Substitutions in an antibody Fv against a phage protein

A phenylalanine on one strand of the target, a phage protein, sits at the center of the site, between a helix and a loop, where the antibody's third heavy-chain loop (CDR-H3) gathers around it. All structures and effects described here are computed, and none has been measured by experiment.

Target sequence: MIELYFVYNGHRKILIGSFGHVHSAINELKKHQASYSAINHPSFRKSMSGENIRIDYGAIDCYYLITKKTEEN

Starting Fv: VH: QVHLVQSGAEVKEPGSSVTVSCKASGGTFSTGQISWVRQAPGQGLEWMGGIFDTDGTTTSAQRFQGRVTFTADESTTTVYMDLSSLRSDDTAVYYCARLHFSPPRPGSRHPFFRLASWGQGTLVTVSS VL: EIVMTQSPATLSLSSGERATLSCRASRSISSYLAWYQQKPGQAPRLLIYDASRLATGFSARFAGSGSGTEFTLTISSLQSEDSAIYYCQQSYIDDTFTFGQGTKVEIK

Predicted complex (target, then binder):
């Protein structure tokens, strides 16, 4: 299970959606930015936050977080 | 489309408590995205508070602190508003609303929040 | 607490006229403002978000503008279905919101 969060103020997480694959979460992230952001041509920067994927788009202490739930063994 | 369905109307005595439920259906939903707004008869909208993140962090308007509690059950996608020590001026329609947001601009830390989807409202009448 | 003040309290106009509703914040709220429309017996509906963006399902006759402390909702050609109460709401810092007291728009 892949979850896409928006993080604001450095720590507050808002769930955007749940997906089967990382690429689906990235597509939703791009739609979210295209639909609501006033930034023309945002610069996305990918990094790792522990085992999670962090995607910055240009705001201070606000970013997207893509998490992977550990499957039961 | 997510739809918010609230519990039915209630008649309460002064000094008692009420619980209003707000159930989401028809989509992906997190209980960390619900605010509550009330409206007394003939009056304006009054924001009460809500749940603002997935850790269940709540915020309430100062006038309700100590009397209002917001809780959630993710397994049933239901949020609850509990209001205690009821008075006759708590008679109102209570709405839940789904919190939506726009990402902030570079140099800002604050999302643009809005109340995009509203439940049908729950009338709570406190007898005098 | 950020106080939102709306004026006028009631706006009575003829069909086809331009309606101008004002909303003032007690401190700068940048563009962290939304407008809601509420008809009798109904829940409020989101009309304008981010100060100037029109919500889905509303005519382009509605326009929001302003930033900082002063905001305006304009209805360019008032229709009978626009008779309602309009509320502004701030969502600036600290996850706390406040509504203005509302402006009632009615058709003569």
């Amino acid at each position: 299970m892949i979850e896409l969060y928006f993080v604001y103020n450095g720590h507050r997480k808002i769930l955007i959606g749940s997906f089967g694959h990382v690429h689906s979460a990235i597509n939703e992230l791009k739609k979210h930015q295209a639909s609501y952001s006033a930034i023309n041509h945002p610069s996305f920067r990918k990094s790792m936050s522990g085992e999670n994927i962090r995607i910055d788009y240009g705001a201070i202490d606000c970013y997207y977080l893509i998490t992977k739930k550990t499957e039961e063994n | 489309q997510v739809h918010l369905v609230q519990s039915g109307a209630e008649v309460k005595e002064p000094g008692s408590s009420v619980t209003v439920s707000c159930k989401a259906s028809g989509g992906t939903f997190s209980t960390g995205q619900i605010s509550w707004v009330r409206q007394a008869p003939g009056q304006g909208l009054e924001w009460m508070g809500g749940i603002f993140d997935t850790d269940g962090t709540t915020t309430s308007a100062q006038r309700f602190q100590g009397r209002v509690t917001f809780t959630a059950d993710e397994s049933t996608t239901t949020v609850y508003m509990d209001l205690s020590s009821l008075r006759s001026d708590d008679t109102a329609v209570y709405y839940c609303a789904r919190l939506h947001f726009s990402p902030p601009r570079p140099g800002s830390r604050h999302p643009f929040f809005r109340l995009a989807s509203w439940g049908q409202g729950t009338l709570v009448t406190v007898s005098s | 607490e950020i106080v939102m003040t709306q004026s006028p309290a009631t706006l009575s106009l003829s069909s086809g006229e331009r309606a101008t509703l004002s909303c003032r914040a007690s401190r700068s709220i940048s563009s962290y403002l939304a407008w809601y429309q509420q008809k009798p017996g109904q829940a409020p509906r989101l009309l304008i978000y981010d100060a100037s963006r029109l919500a889905t399902g509303f005519s382009a006759r509605f326009a929001g503008s302003g930033s900082g402390t002063e905001f305006t909702l304009t209805i360019s050609s008032l229709q009978s279905e626009d008779s309602a109460i309009y509320y502004c709401q701030q969502s600036y810092i600290d996850d706390t919101f406040t509504f203005g007291q509302g402006t009632k728009v009615e058709i003569k």

Numbering is sequential along each chain and follows no antibody scheme. The central phenylalanine is target F6. Near it lie strand residues Y8 and R12 to L15, helix residues H32 and Y36, and the loop from Y57 to C62. Each variant is built on, and compared with, the best design so far.

The heavy-chain P104S variant is predicted to reduce affinity. In CDR-H3, the proline rests against target F6 and C62, and its backbone hydrogen-bonds to Y57. Serine keeps the bond and the C62 contact but loses F6, which suggests that the nonpolar ring is the better partner for this aromatic surface. Proline stays.

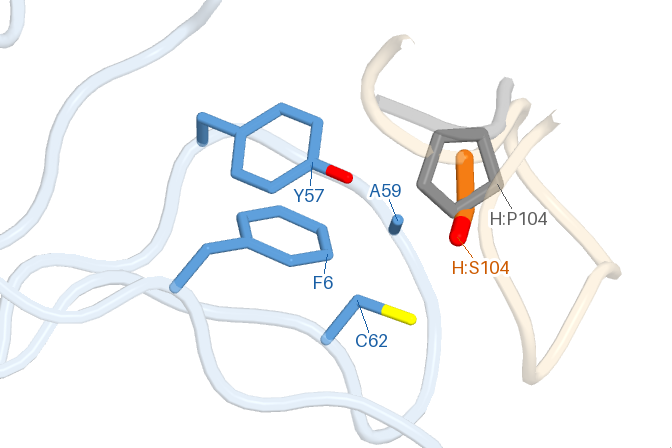
Heavy-chain P104S beside target F6, Y57, A59 and C62, with the old side chain in gray, the new one in orange and target residues in blue. The close-ups each come from a single predicted structure, whose polar contacts are dashed; a bond that most other predictions lack is treated as absent in the text.

Together, heavy-chain D53Q and R109M leave predicted binding about as it was. D53 in CDR-H2 gives up its salt bridge to target R12, and position 109 in CDR-H3 gives up one to D61, although methionine still lies against I60. Neither bridge appears essential, though a new backbone hydrogen bond from heavy-chain G107 to target G58 may offset their loss. The pair is not kept.

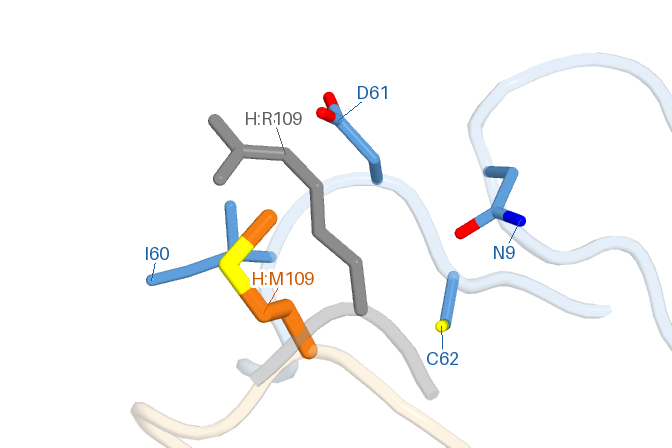
Heavy-chain R109M with target N9, I60, D61 and C62.

With heavy-chain T57K, modelled binding is essentially unchanged from the best design so far. This CDR-H2 threonine only grazes target R12. Lysine reaches the arginine but brings a like charge close to it, so added contact and repulsion may cancel. Threonine is retained.

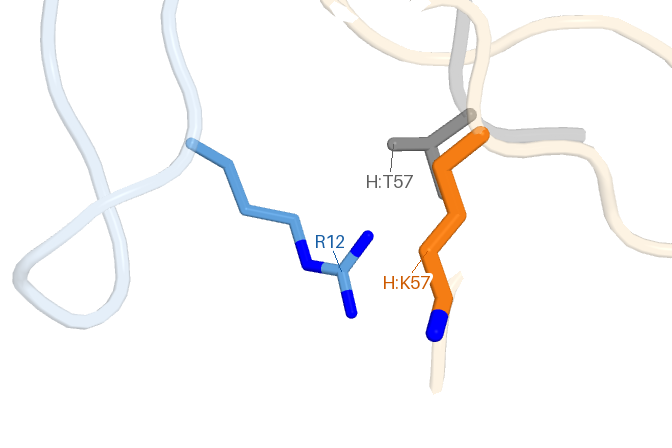
Heavy-chain T57K with target R12.

The heavy-chain F101H substitution seems to help predicted binding. The CDR-H3 phenylalanine sits among target F6, I14, I16 and H32. Histidine gives up I16, keeps F6 and I14, and hydrogen-bonds to H32, while CDR-H2 gains hydrogen bonds to Y8 and the L15 backbone. A ring that also offers a polar atom plausibly suits this partly polar patch. This variant becomes the best design so far.

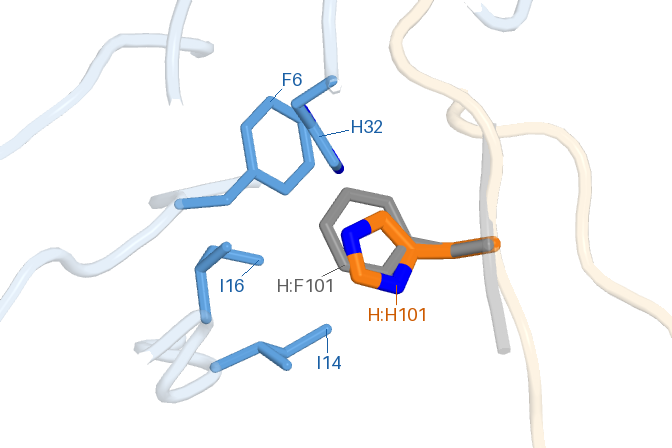
Heavy-chain F101H among target F6, I14, I16 and H32.

When heavy-chain D55N and light-chain D95N are made, predicted affinity slips. Position 55 in CDR-H2 is marginal either way, brushing target K13 before and H11 after. In CDR-L3, N95 keeps the hydrogen bond to target Y8 but loses close packing with that ring and the salt bridge to R12. The lost charge pair is a likely cause, although it is not tested alone. Both aspartates stay.

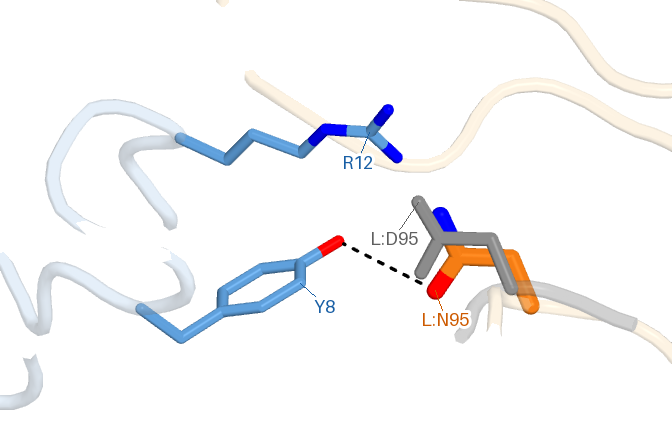
Light-chain D95N with target Y8 and R12.

Heavy-chain F112P with light-chain S31I renders the binder less potent in the prediction. Contact with target Y36 passes from F112 in CDR-H3 to the new isoleucine in CDR-L1, and the recently gained CDR-H2 hydrogen bonds disappear. Proline may strain the loop, or isoleucine may be a poor replacement for the ring. Neither is adopted.

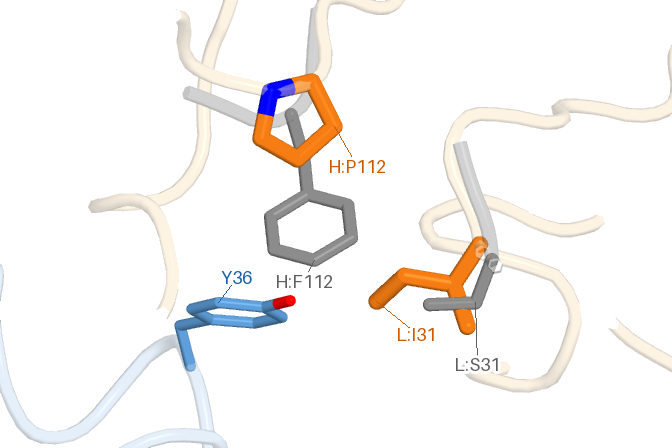
Heavy-chain F112P and light-chain S31I near target Y36.

The variant with heavy-chain D53W and R109K is predicted to reduce affinity sharply. Tryptophan loses the aspartate's contact with target R12, and lysine stays against I60 without bridging to D61. CDR-H2 also loses hydrogen bonds to Y8, K13 and L15. Since glutamine and methionine were tolerated at these positions, displacement of CDR-H2 by the bulky indole is a plausible explanation. The pair is discarded.

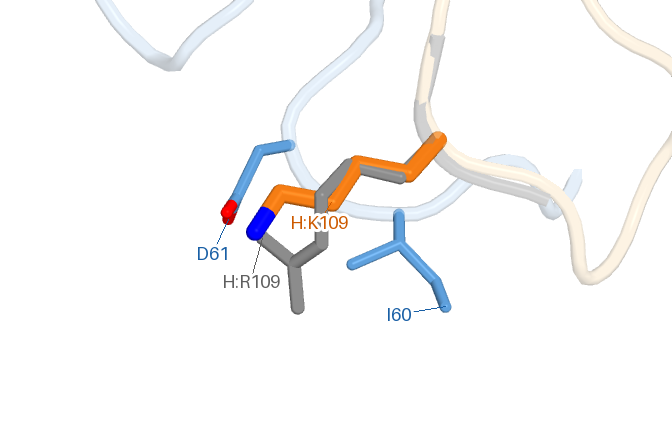
Heavy-chain R109K with target I60 and D61.

Heavy-chain H101F and S108G together boost predicted binding. The restored phenylalanine lies against target F6, I14 and H32, without histidine's hydrogen bond. G108, also in CDR-H3, keeps serine's backbone hydrogen bond to I60, and heavy-chain F113 gains contact with I14. This design differs from the start only by S108G, which points to a benefit from glycine, perhaps an easier turn against the target loop. It leaves open which ring is better alongside G108. Both substitutions are carried forward.

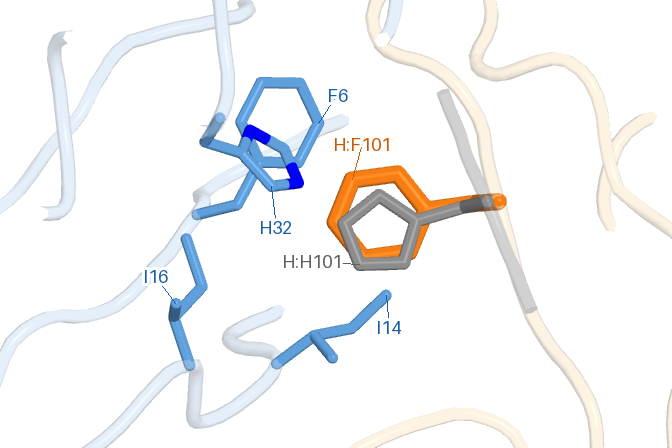
Heavy-chain H101F among target F6, I14, I16 and H32.

For heavy-chain D55E, computed binding is about level with the best design so far. The longer side chain turns a glancing contact with target K13 into a salt bridge. At the edge of the interface, such a pair may gain little over contact with water. Aspartate remains.

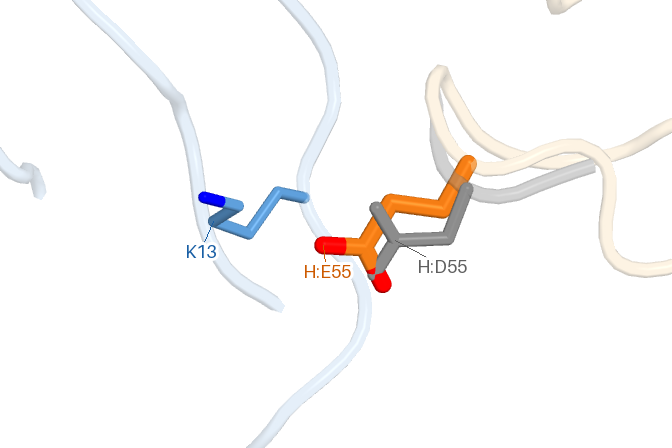
Heavy-chain D55E with target K13.

The heavy-chain R105H and F113N pair seems to hurt predicted binding severely. No reliable bound arrangement emerges, so the new contacts are unknown. Beforehand, R105 only skims target Y57 and A59, whereas F113 covers Y8 and I14. Losing that aromatic cover is the likelier cause, but the two CDR-H3 substitutions are not separated. Both are dropped.

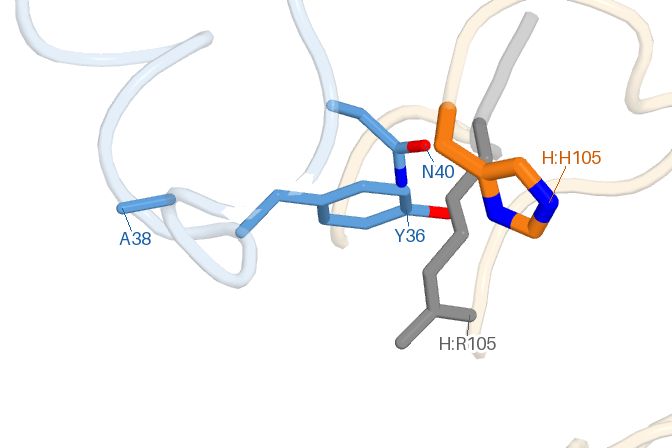
Heavy-chain R105H with target Y36, A38 and N40.

Where heavy-chain G107T is made, expected affinity falls. The glycine's backbone hydrogen-bonds to that of target G58, while threonine loses this bond and merely brushes I60. Heavy-chain P104 also loses its bond to Y57, and P106 shifts from Y57 and G58 to bond with I60. A side chain here appears to disturb the fit between the two loops, and glycine is kept.

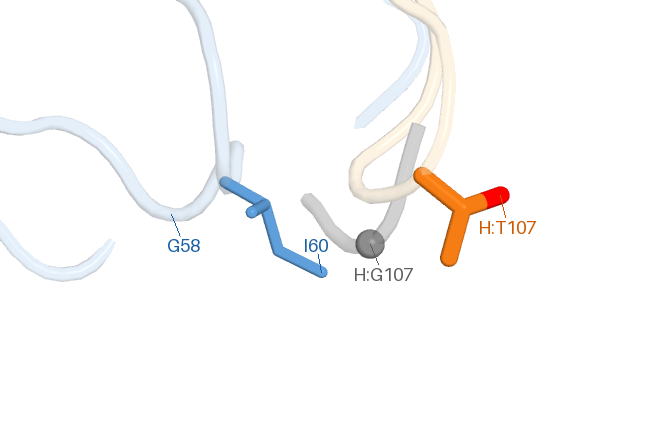
Heavy-chain G107T with target G58 and I60.

Heavy-chain Q33L with T54S renders the binder more potent in the model. In CDR-H1, leucine takes over glutamine's contact with target I14, offering it a fully nonpolar partner. In CDR-H2, serine loses threonine's contact with Y5 and keeps the backbone pairing with K13, while its hydroxyl bonds to the backbone of L15 instead of K13. Either substitution could account for the gain, and both enter the best design so far.

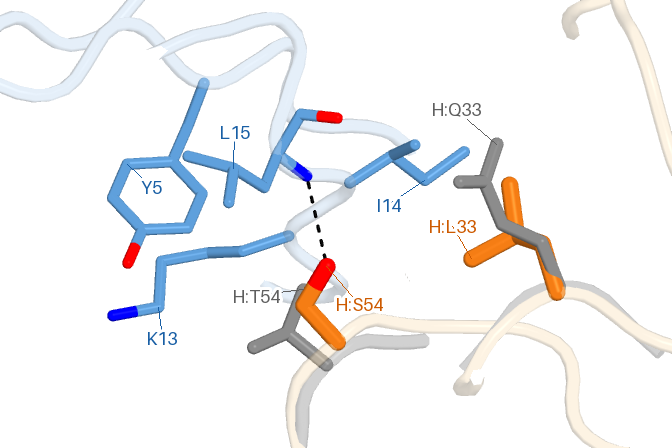
Heavy-chain T54S and Q33L with target Y5, K13, I14 and L15.

The heavy-chain G107S variant is predicted to lower affinity greatly. The bond to target G58 disappears, serine finds no lasting partner, and heavy-chain G108 and R109 both release I60. That so small a side chain does this suggests the turn needs a backbone shape that glycine adopts most easily. Serine is not kept.

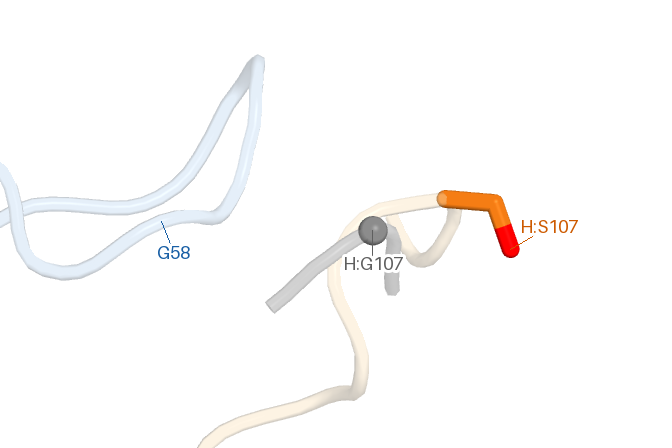
Heavy-chain G107S with target G58.

Heavy-chain F101G reduces predicted binding by a large margin. Glycine leaves target F6 and I14 without the ring and makes only faint contact with H32 and Y36. Light-chain R53 and D95 also lose their hydrogen bonds to Y36 and Y8. Phenylalanine and histidine both fill this space, so emptying it probably unsettles the wider interface. Phenylalanine stays.

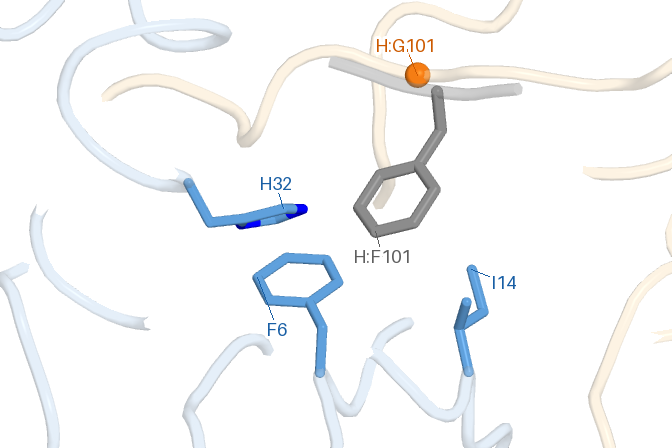
Heavy-chain F101G with target F6, I14 and H32.

With heavy-chain G107R and P111G, modelled binding is far weaker than in the best design so far. The complex cannot be placed with confidence. The pair removes both the glycine that bonds to target G58 and a CDR-H3 proline that rests on F6 and Y8. Either loss could matter, and neither substitution is retained.

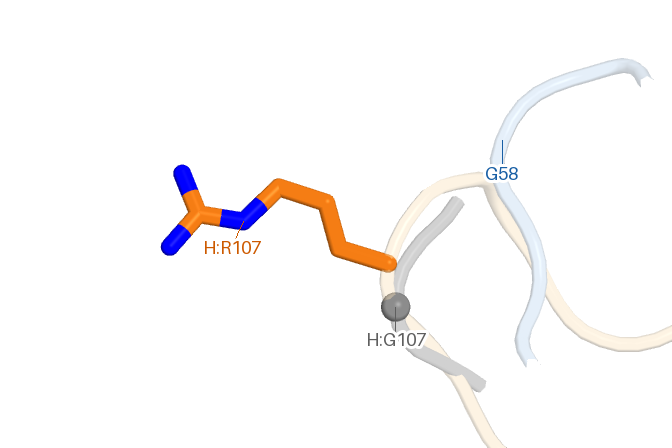
Heavy-chain G107R with target G58.

The heavy-chain T57I and G108Y pair seems to hurt predicted binding badly. Isoleucine, like threonine, hardly reaches target R12. Tyrosine loses the backbone bond to I60 and only skirts I60 and C62, while heavy-chain G107 loses its bond to G58. The turn accepts serine or glycine at 108, so tyrosine's bulk is the more probable cause. The pair is set aside.

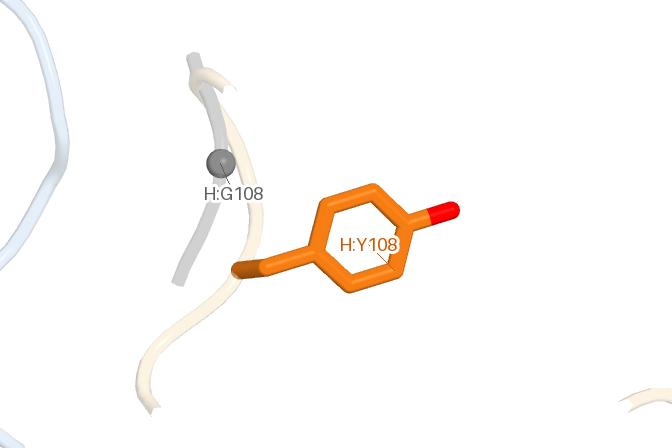
Close-up of heavy-chain G108Y, with no target residue near enough to be drawn.

When heavy-chain G107E is made, computed affinity drops. Glutamate forms no stable contact, and the loop's backbone bonds to target G58 and I60 are both lost. A salt bridge regained between heavy-chain D53 and target R12 does not make up the difference. The contacts do not explain why the penalty is smaller than with serine. Glycine remains.

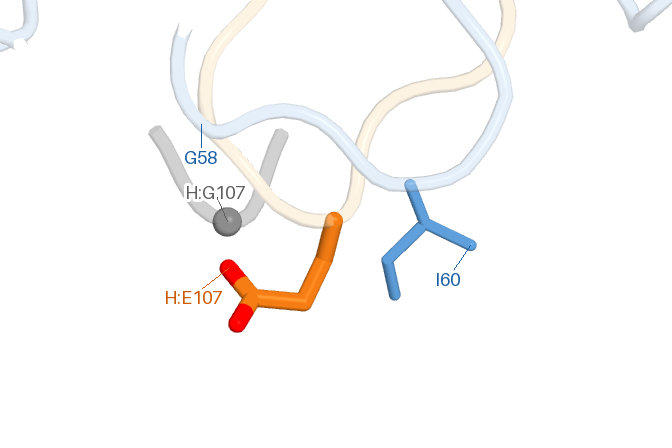
Heavy-chain G107E with target G58 and I60.

Heavy-chain G107V with R109F renders the binder much less potent in the prediction. Valine loses the bond to target G58, and heavy-chain G108 loses its bond to I60. Position 109 moves from I60 to D61 and forms a backbone hydrogen bond with N9. The disruption resembles that of the single substitutions at 107, although phenylalanine may contribute. Neither is kept.

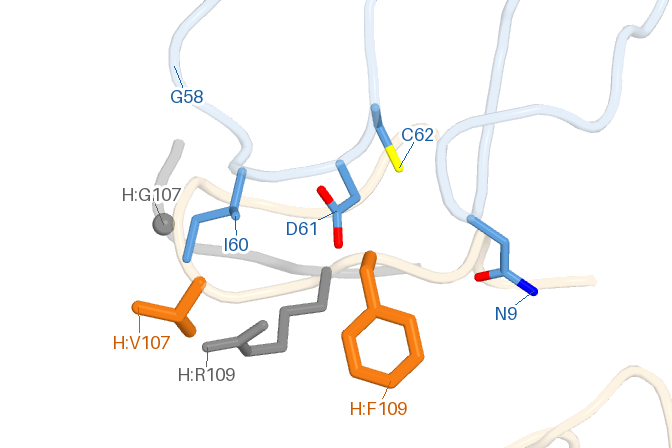
Heavy-chain R109F and G107V with target N9, G58, I60, D61 and C62.

The best design overall carries heavy-chain Q33L, T54S and S108G, with position 101 back at its original phenylalanine. Its interface is modelled with confidence, and it is predicted to bind far better than the start.

Final Fv: VH: QVHLVQSGAEVKEPGSSVTVSCKASGGTFSTGLISWVRQAPGQGLEWMGGIFDSDGTTTSAQRFQGRVTFTADESTTTVYMDLSSLRSDDTAVYYCARLHFSPPRPGGRHPFFRLASWGQGTLVTVSS VL: EIVMTQSPATLSLSSGERATLSCRASRSISSYLAWYQQKPGQAPRLLIYDASRLATGFSARFAGSGSGTEFTLTISSLQSEDSAIYYCQQSYIDDTFTFGQGTKVEIK

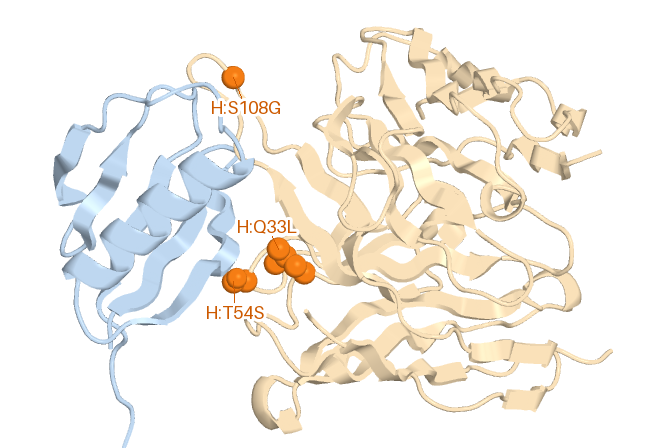
The final complex, with the target in pale blue, the binder in pale orange and the side chains that differ from the start as orange spheres.

Against this target, the predictions favor rings over the surface formed by F6, Y8 and I14: phenylalanine or histidine at heavy-chain 101, proline at 104 and, on evidence from paired substitutions, P111 and F113. They favor glycine at heavy-chain 107 and 108, which lets the CDR-H3 backbone pair with target G58 and I60. Along the target's K13 to L15 strand, they favor nonpolar L33 together with a small hydroxyl side chain at 54 in the heavy chain. An acidic residue at light-chain 95, facing target Y8 and R12, appears worth keeping, whereas adding charged contacts at heavy-chain 55 or 57 brings no predicted gain. The changes to avoid are a side chain at heavy-chain 107, loss of the ring at 101 or 104, and probably bulky aromatics at 53 or 108.